Shaping a minibinder against a GNAT family N-acetyltransferase

This site on a GNAT family N-acetyltransferase posed a mixed chemical problem. Aromatic rings, prolines and leucines lay among charged side chains and exposed backbone, spread over helices, strands and loops. A binder had to cover the greasy patches without leaving the polar groups beside them short of partners.

The target sequence: MSEIKPVSLLERRRFALEDDGMIIGAAHFRDFEGATGIERIFFHTTVDEEYGGQGLASTMVKFALENTIASGAKIVAVCPYVKNYVAKHREYDQHLVQPTKAHLDILPRD

The starting design, an 86-residue minibinder: GYYLPYYDLDAFNRLYQRFLRAARRMSDRELERFMERAIAEFYRRNGRRVRVYAERASRRGLWYVEIYDEYGRKIDGMYLLVDYYQ

Predicted starting complex, target first:
């Protein structure tokens, strides 16, 4: 485990943590077309159990939110991790959209 | 206002991953009770006594969880999607 870094896997609708070519965690999203633009819904955040306790999820989420803002999208914080992260990091307040039924309706089923 | 330190946030996320695994084996009623008890225990271990209510949201596999302090004030509300395994 020499180097762990966040990466964008936009074609798979997620931001991920990569350890030497292996994906060991991800923040999953779905994009909703809102009235004023894209609203990116973060609904599922995981880090492989053996990598837990190292602050890796917060590193990945910071990367994900910065990239989301840079793309011009708003943040919809559905999963508890991202919801609590933005509550602690109030610099994101202007970029937040509250979850709605319409957001929840497009989340994947399976 | 209530605030979880960053290390507790990671611990809560590990608890969420336990719910994903449990949802494969539990009925909705069993899962509701499991999540309510597990989240209440998580708060107790972090020095807070809470009441936790979990209820199915608009669709199968999506839950809304409300957390109240010992004075009946709502201190948190969250959505948990527990049937997504990608």
């Amino acid at each position: 485990m020499s180097e762990i870094k966040p990466v964008s896997l936009l074609e798979r609708r997620r931001f991920a943590l990569e350890d030497d070519g292996m994906i060991i965690g991800a923040a999953h999203f779905r994009d909703f077309e809102g009235a004023t633009g894209i609203e990116r819904i973060f609904f599922h955040t995981t880090v492989d159990e053996e990598y837990g306790g190292q602050g890796l999820a917060s590193t990945m989420v910071k990367f994900a939110l910065e990239n989301t803002i840079a793309s011009g999208a708003k943040i919809v914080a559905v999963c508890p991790y991202v919801k609590n992260y933005v509550a602690k990091h109030r610099e994101y307040d202007q970029h937040l959209v509250q979850p709605t039924k319409a957001h929840l309706d497009i989340l994947p089923r399976d | 206002g209530y605030y979880l330190p960053y290390y507790d946030l990671d611990a809560f996320n590990r608890l969420y991953q336990r719910f994903l695994r449990a949802a494969r084996r539990m009925s909705d009623r069993e899962l509701e009770r499991f999540m309510e008890r597990a989240i209440a225990e998580f708060y107790r271990r972090n020095g807070r006594r809470v009441r936790v209510y979990a209820e199915r949201a608009s669709r199968r596999g999506l839950w809304y969880v409300e957390i109240y302090d010992e004075y009946g004030r709502k201190i948190d509300g969250m959505y948990l999607l527990v049937d997504y395994y990608q």

All structures and binding changes here were computed, not measured at the bench. Each variant was made from the best design so far, called the reference, and compared with it. Mutations always refer to the binder.

At the start, the binder's first helix lay against target H44, T45, T46 and Y81. Its third strand met target F43, P80, K83 and L104, while two loop residues, R59 and Y84, reached the target's C-terminal tail.

The first variant, Y53R, was expected to bind about as well as the reference. Neither tyrosine nor arginine kept up a contact with the target from this spot on the binder's first strand, which may be why the added charge mattered so little. The mutation was not kept.

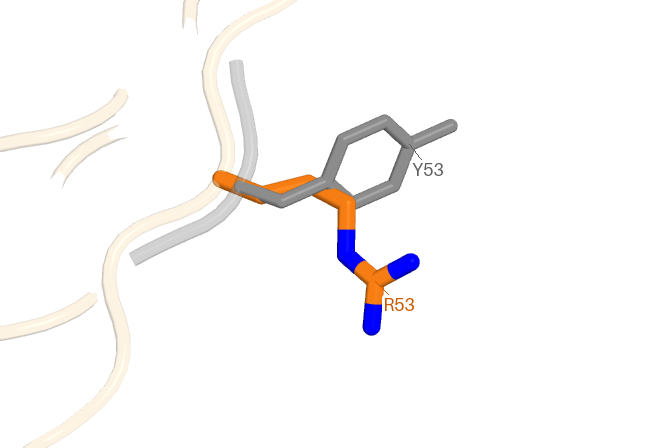
Y53R, with the old side chain in gray and the new one in orange; target residues, blue in the close-ups, are too distant to appear here. The close-ups each come from a single predicted structure, whose polar contacts are dashed; the text follows the consensus of the predictions, so the two can differ.

Y3H, L62A and D76E together gave a predicted much weaker binder that could not be placed reliably on the target. In the binder's strands, L62 had rested against target L104 and D76 had formed a salt bridge with target K83, while Y3, in a loop, had no lasting contact. Alanine removes hydrophobic surface and glutamate moves the charge outward, so either could have hurt.

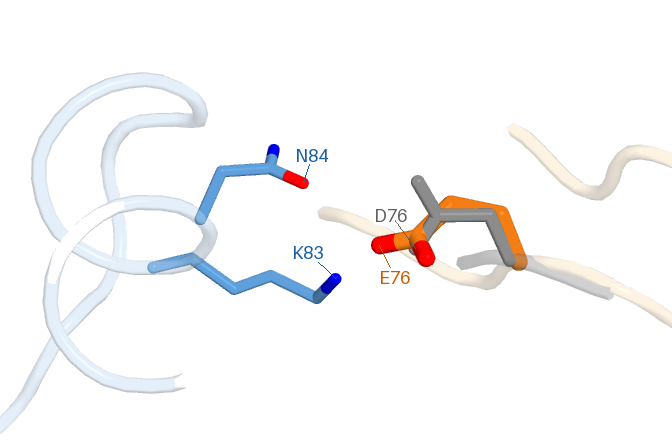
D76E beside target K83 and N84, with the variant overlaid on the reference pose.

With N13T alone, the expectation was a far weaker binder, with no dependable binding position. N13, on the binder's first helix, had hydrogen-bonded to the backbone of target T45 and leaned on target Y81. Threonine is shorter and branches close to the backbone, so it may have failed to reach these partners while also suiting the helix poorly.

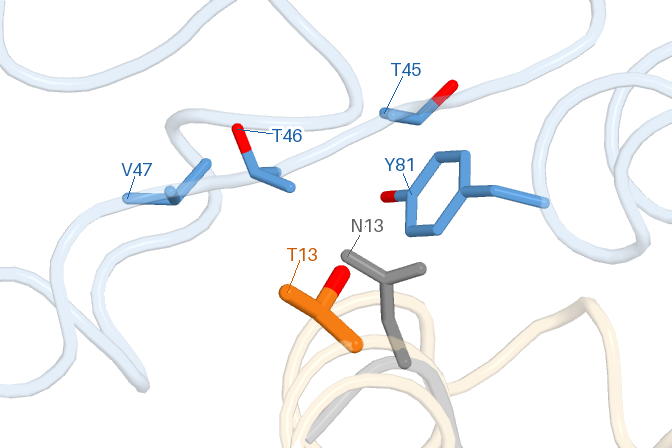
N13T overlaid on the reference pose, near target T45, T46, V47 and Y81.

A variant combining N13S, Y16F and R59Q was expected to be a much weaker binder, and its placement was uncertain. Each mutation altered a hydrogen-bonding group. Serine shortened the side chain that had reached target T45, and phenylalanine removed the hydroxyl from helix residue Y16, a partner of target H44. Glutamine replaced the loop arginine that had bonded to the backbone of target L107 and P108. Their separate costs could not be told apart.

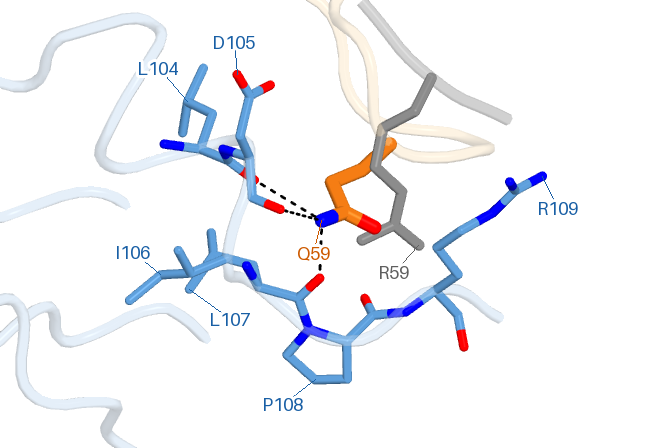
R59Q beside the target stretch from L104 to R109.

Y3F made for a far weaker binder in the prediction, leaving no trustworthy arrangement of the complex. It removed only a hydroxyl from the binder's opening loop, where Y3 had no consistent contact with the target. The contacts did not explain this result.

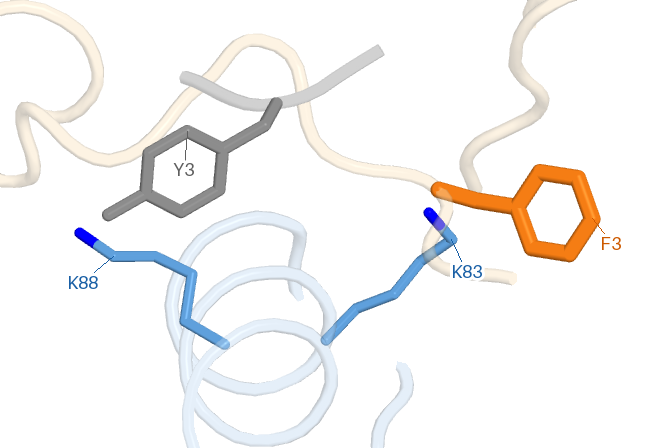
Y3F overlaid on the reference pose, with target K83 and K88.

Y85R, near the binder's C-terminus, was expected to give a weaker binder. An arginine might in principle pair with target D110, but it only grazed that residue, as the tyrosine had. The cause of the decline was unclear, and the starting design remained the reference.

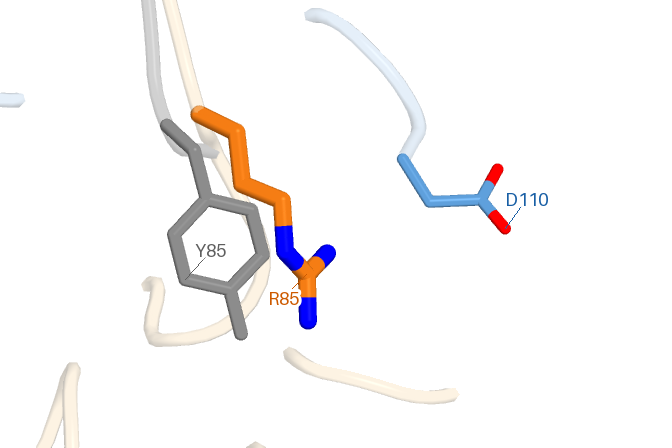
Y85R next to target D110.

L4Y, L9N, L20Q and D76Q came as a set, and the prediction was a much weaker binder with no settled position. On the binder's first helix, L9 had touched target Y81, N84 and Y85, and L20 had touched target H44. Both became polar amides, probably poorer partners for those rings. D76Q removed the charge facing target K83, while L4Y enlarged a loop residue that had only brushed target N84 and K88.

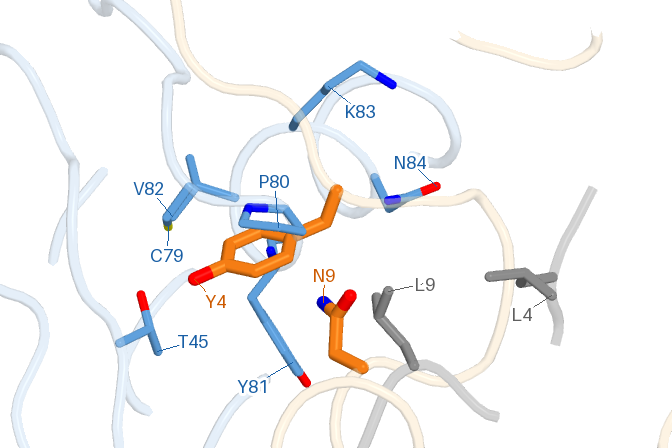
L9N and L4Y overlaid on the reference pose, near target T45 and C79 through N84.

The variant carrying N13Q, Q17L, D28A and M35I was expected to be a far weaker binder, and its docking was unreliable. Binder positions 28 and 35, on the second helix, had no regular target contacts, making the first helix the likelier source of trouble. There, N13Q lengthened the amide that had bonded to target T45, and Q17L put a purely hydrophobic side chain where glutamine had met target T46.

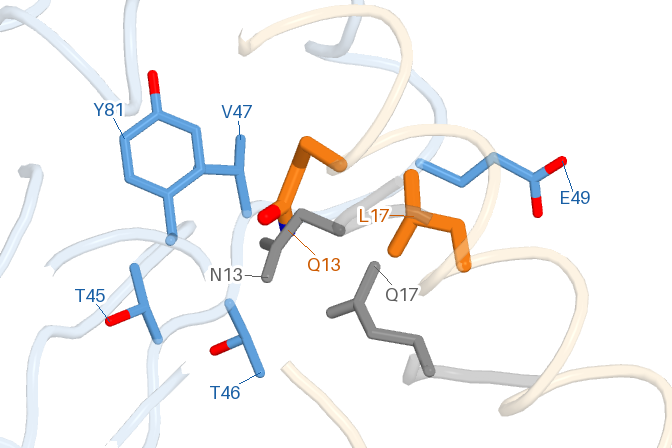
N13Q and Q17L with target T45, T46, V47, E49 and Y81.

L9A produced a predicted stronger binder and became the new reference. Alanine kept this first-helix position in contact with target Y81 and N84 but gave up target Y85. Elsewhere, binder L4 settled against target A87. Leucine may have been too bulky for the spot, with a small, helix-friendly methyl group letting the neighboring loop sit closer.

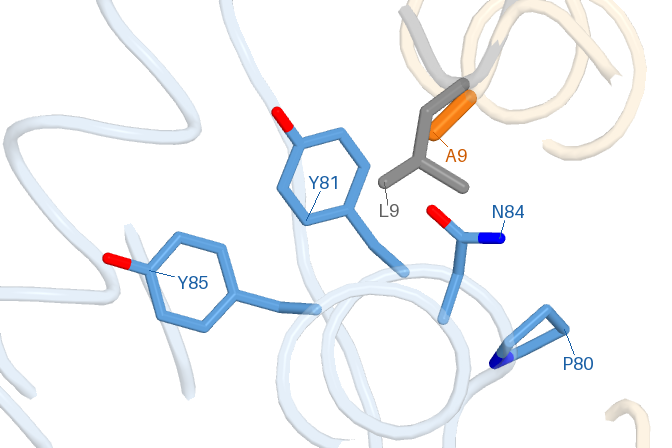
L9A against target P80, Y81, N84 and Y85.

On that background, D76G was expected to be a much weaker binder, lacking any well-defined placement. Glycine erased the carboxylate that had paired with target K83, and it also tends to loosen strands. As a lone mutation, it showed that binder D76 mattered to the prediction, whether through the salt bridge, the shape of the third strand, or both.

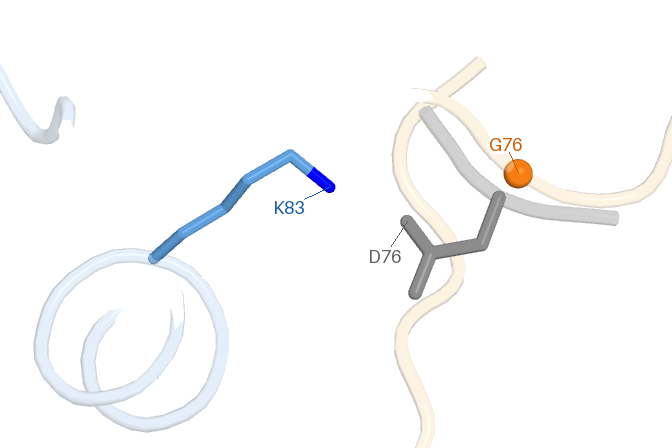
D76G overlaid on the reference pose, beside target K83.

N13M, Y71R and D83N were together expected to make a stronger binder, and all three were carried forward. Methionine gave up the hydrogen bond to the target's T45 backbone but nestled among target T45, T46, V47, A57 and Y81, suggesting that a flexible hydrophobic chain suited this recess. In the binder's loops, N83 lay against target D110, which the like-charged aspartate had only skimmed, and R71 had no regular contact.

Other contacts shifted too. Binder Y7 met target N84, binder R21 formed a salt bridge with target E49, and binder R59 bonded to the backbone of target L104, while binder L4 left target A87. No single mutation could be given the credit.

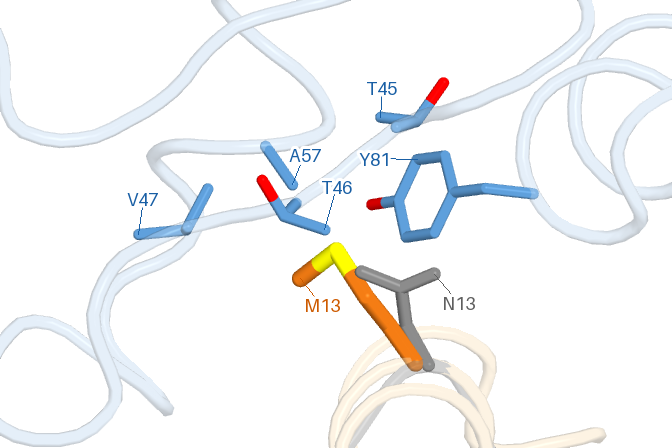
N13M among target T45, T46, V47, A57 and Y81.

For A9L, E55R and R60Y, the prediction was a far weaker binder. The restored leucine regained target Y85, the new loop tyrosine touched target R109, and binder Y7 gained a backbone hydrogen bond with target K88. Binder position 55 stayed out of steady contact. However, binder D10 lost its hydrogen bond to target Y81, and binder M13 lost target V47 and A57. Leucine may have propped the helix away, which would fit the earlier L9A result.

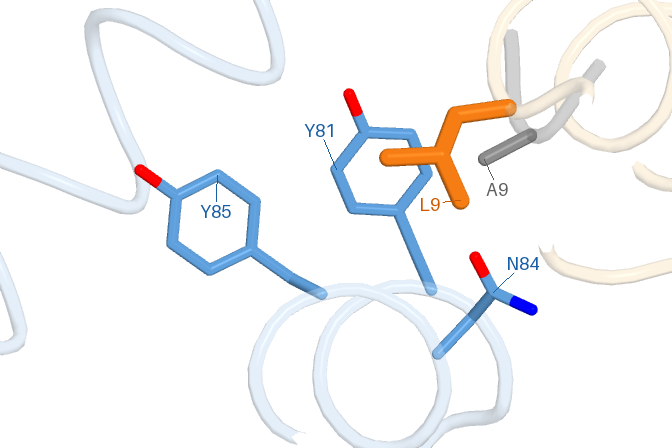
A9L against target Y81, N84 and Y85.

A57L, in a binder loop, was expected to yield a much weaker binder. Neither side chain held a contact with the target, but nearby binder R59 stopped resting against target R109. The extra bulk perhaps reshaped the loop, though the contacts offered only this indirect clue.

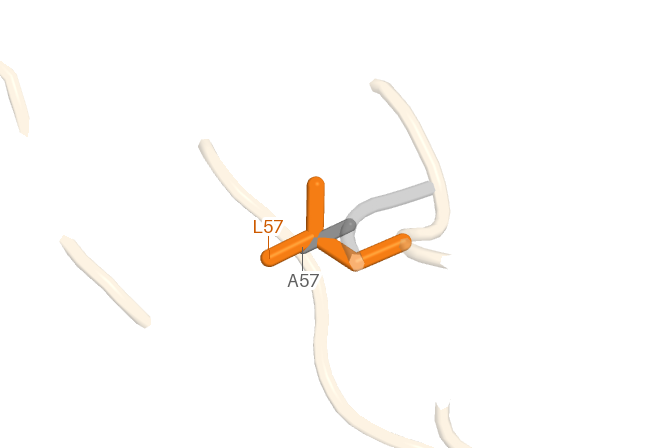
A57L in the binder, with no target residue near enough to draw.

Combining Y3I, D10K and N83Y gave a predicted far weaker binder whose position was left in doubt. D10K reversed the charge of a first-helix residue that had hydrogen-bonded to target Y81. In the loops, Y3I removed a ring that had grazed target A87, and N83Y added one beside target D110. Given the earlier Y3F result, the charge reversal was not the only suspect.

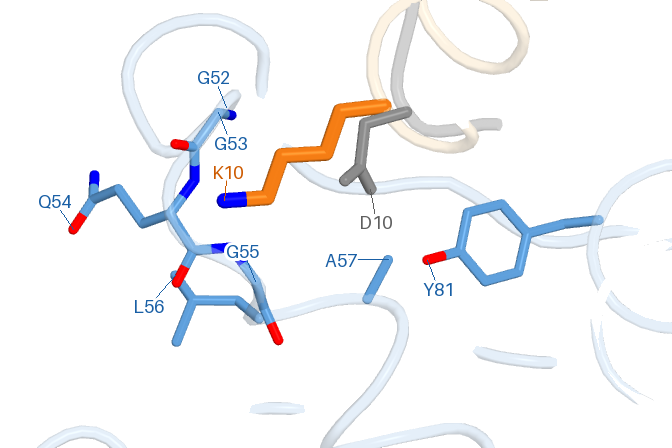
D10K overlaid on the reference pose, with target G52 through A57 and Y81.

A variant with R14V, L62E and L81E was expected to be a much weaker binder, and no convincing complex emerged. The two strand leucines had covered target L104 and F43, respectively. Glutamate is costly to strip of water, and those hydrophobic partners probably offered nothing in return. R14, on the binder's first helix, had made only glancing contact with target G53.

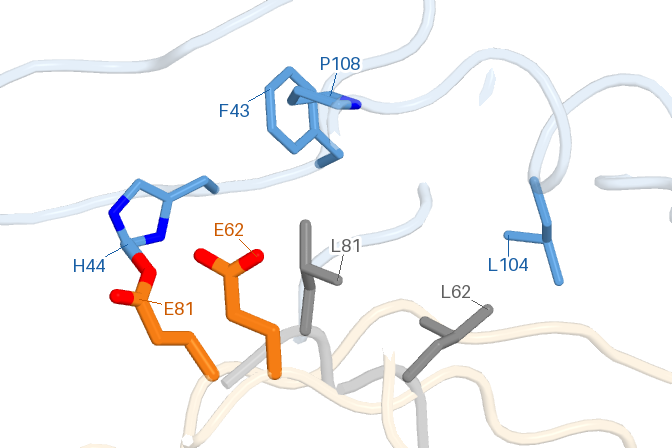
L81E and L62E with target F43, H44, L104 and P108.

A9L, M13W and Y79R led to a far weaker predicted binder without a reliable fit. Leucine and tryptophan added bulk at two first-helix positions that both faced target Y81, and may have overcrowded it. On the third strand, arginine put a charge where the binder's tyrosine had covered target L104. Any of these could have contributed.

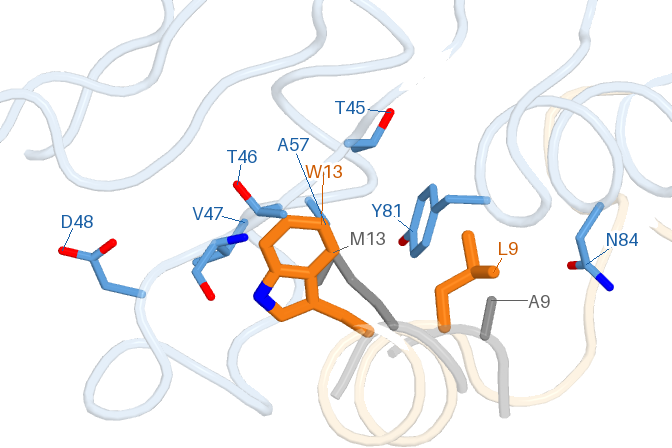
M13W and A9L overlaid on the reference pose, near target T45 through D48, A57, Y81 and N84.

With A9R, L20F and R59L, a much weaker binder was expected, and its orientation was unresolved. On the first helix, arginine brought length and charge to the spot beside target Y81 and N84, and phenylalanine enlarged the residue facing target H44. In the loop, leucine could not reproduce arginine's hydrogen bonds to the backbone of target L104 and L107.

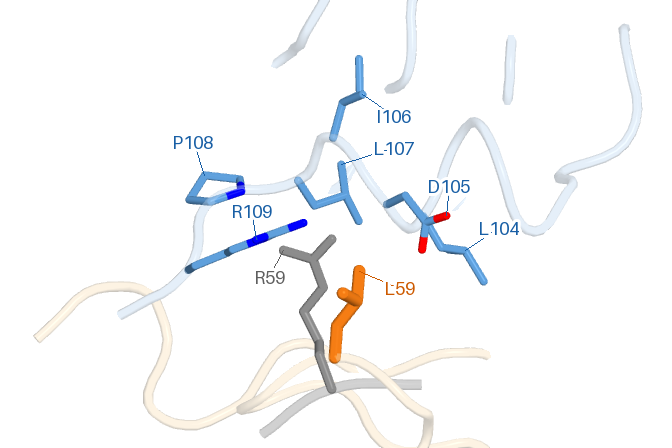
R59L overlaid on the reference pose, along target L104 through R109.

Y43L, Y53R, E55R and Y79W were expected to give a stronger binder, and this variant became the reference. Of these binder positions, only 79, on the third strand, was in steady contact with the target. Tryptophan kept target L104 and also reached target V78, plausibly because its larger ring spanned both hydrophobic side chains. It was never tried alone, so the mutations in the second helix and first strand may also have helped.

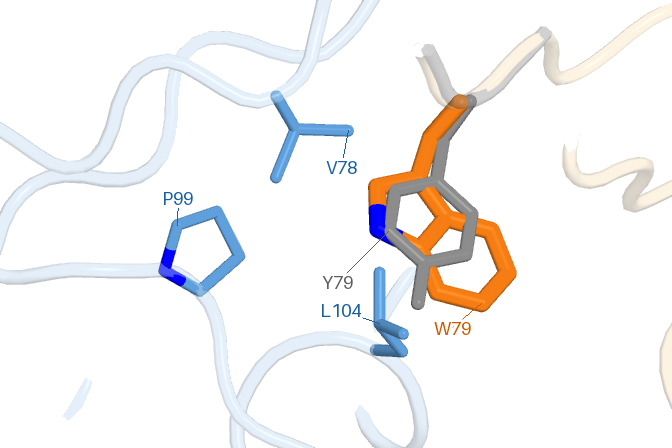
Y79W with target V78, P99 and L104.

That variant was the best overall and was expected to be a far stronger binder than the starting design. It carried L9A, N13M, Y43L, Y53R, E55R, Y71R, Y79W and D83N.

The final sequence: GYYLPYYDADAFMRLYQRFLRAARRMSDRELERFMERAIAEFLRRNGRRVRVRARRASRRGLWYVEIYDERGRKIDGMWLLVNYYQ

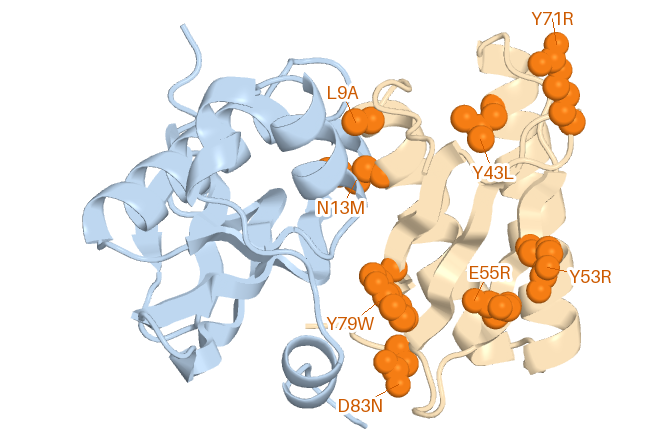
The final complex, with the target in pale blue, the binder in pale orange and the side chains that differ from the start as orange spheres.

Against this target, the predictions favored a closely fitted first helix. That meant a small alanine at binder position 9, facing target Y81 and N84, and a flexible methionine at 13, although that arrived with other mutations. Polar partners surrounded them: binder D10 for target Y81, binder Y16 for target H44, binder Q17 for the target's V47 backbone, and binder R21 for target E49.

Elsewhere, the favored design supplied hydrophobic cover. Binder F12, M78 and L80 gathered around target P80, binder L81 met target F43, and binder L62 and W79 shared target L104. Binder D76 provided a short acidic partner for target K83. From the loops, binder R59 bonded to the backbone of the target's tail, and binder Y84 bonded to target H28 while covering target F43, H44 and P108.

The clearest things to avoid in the binder were leucine at 9, threonine at 13 and glycine at 76. Charges on the hydrophobic strand positions and replacements for R59 also fared poorly, though only in combinations. The predictions also favored keeping binder Y3, A57 and Y85, where single mutations were costly despite little or no direct contact with the target.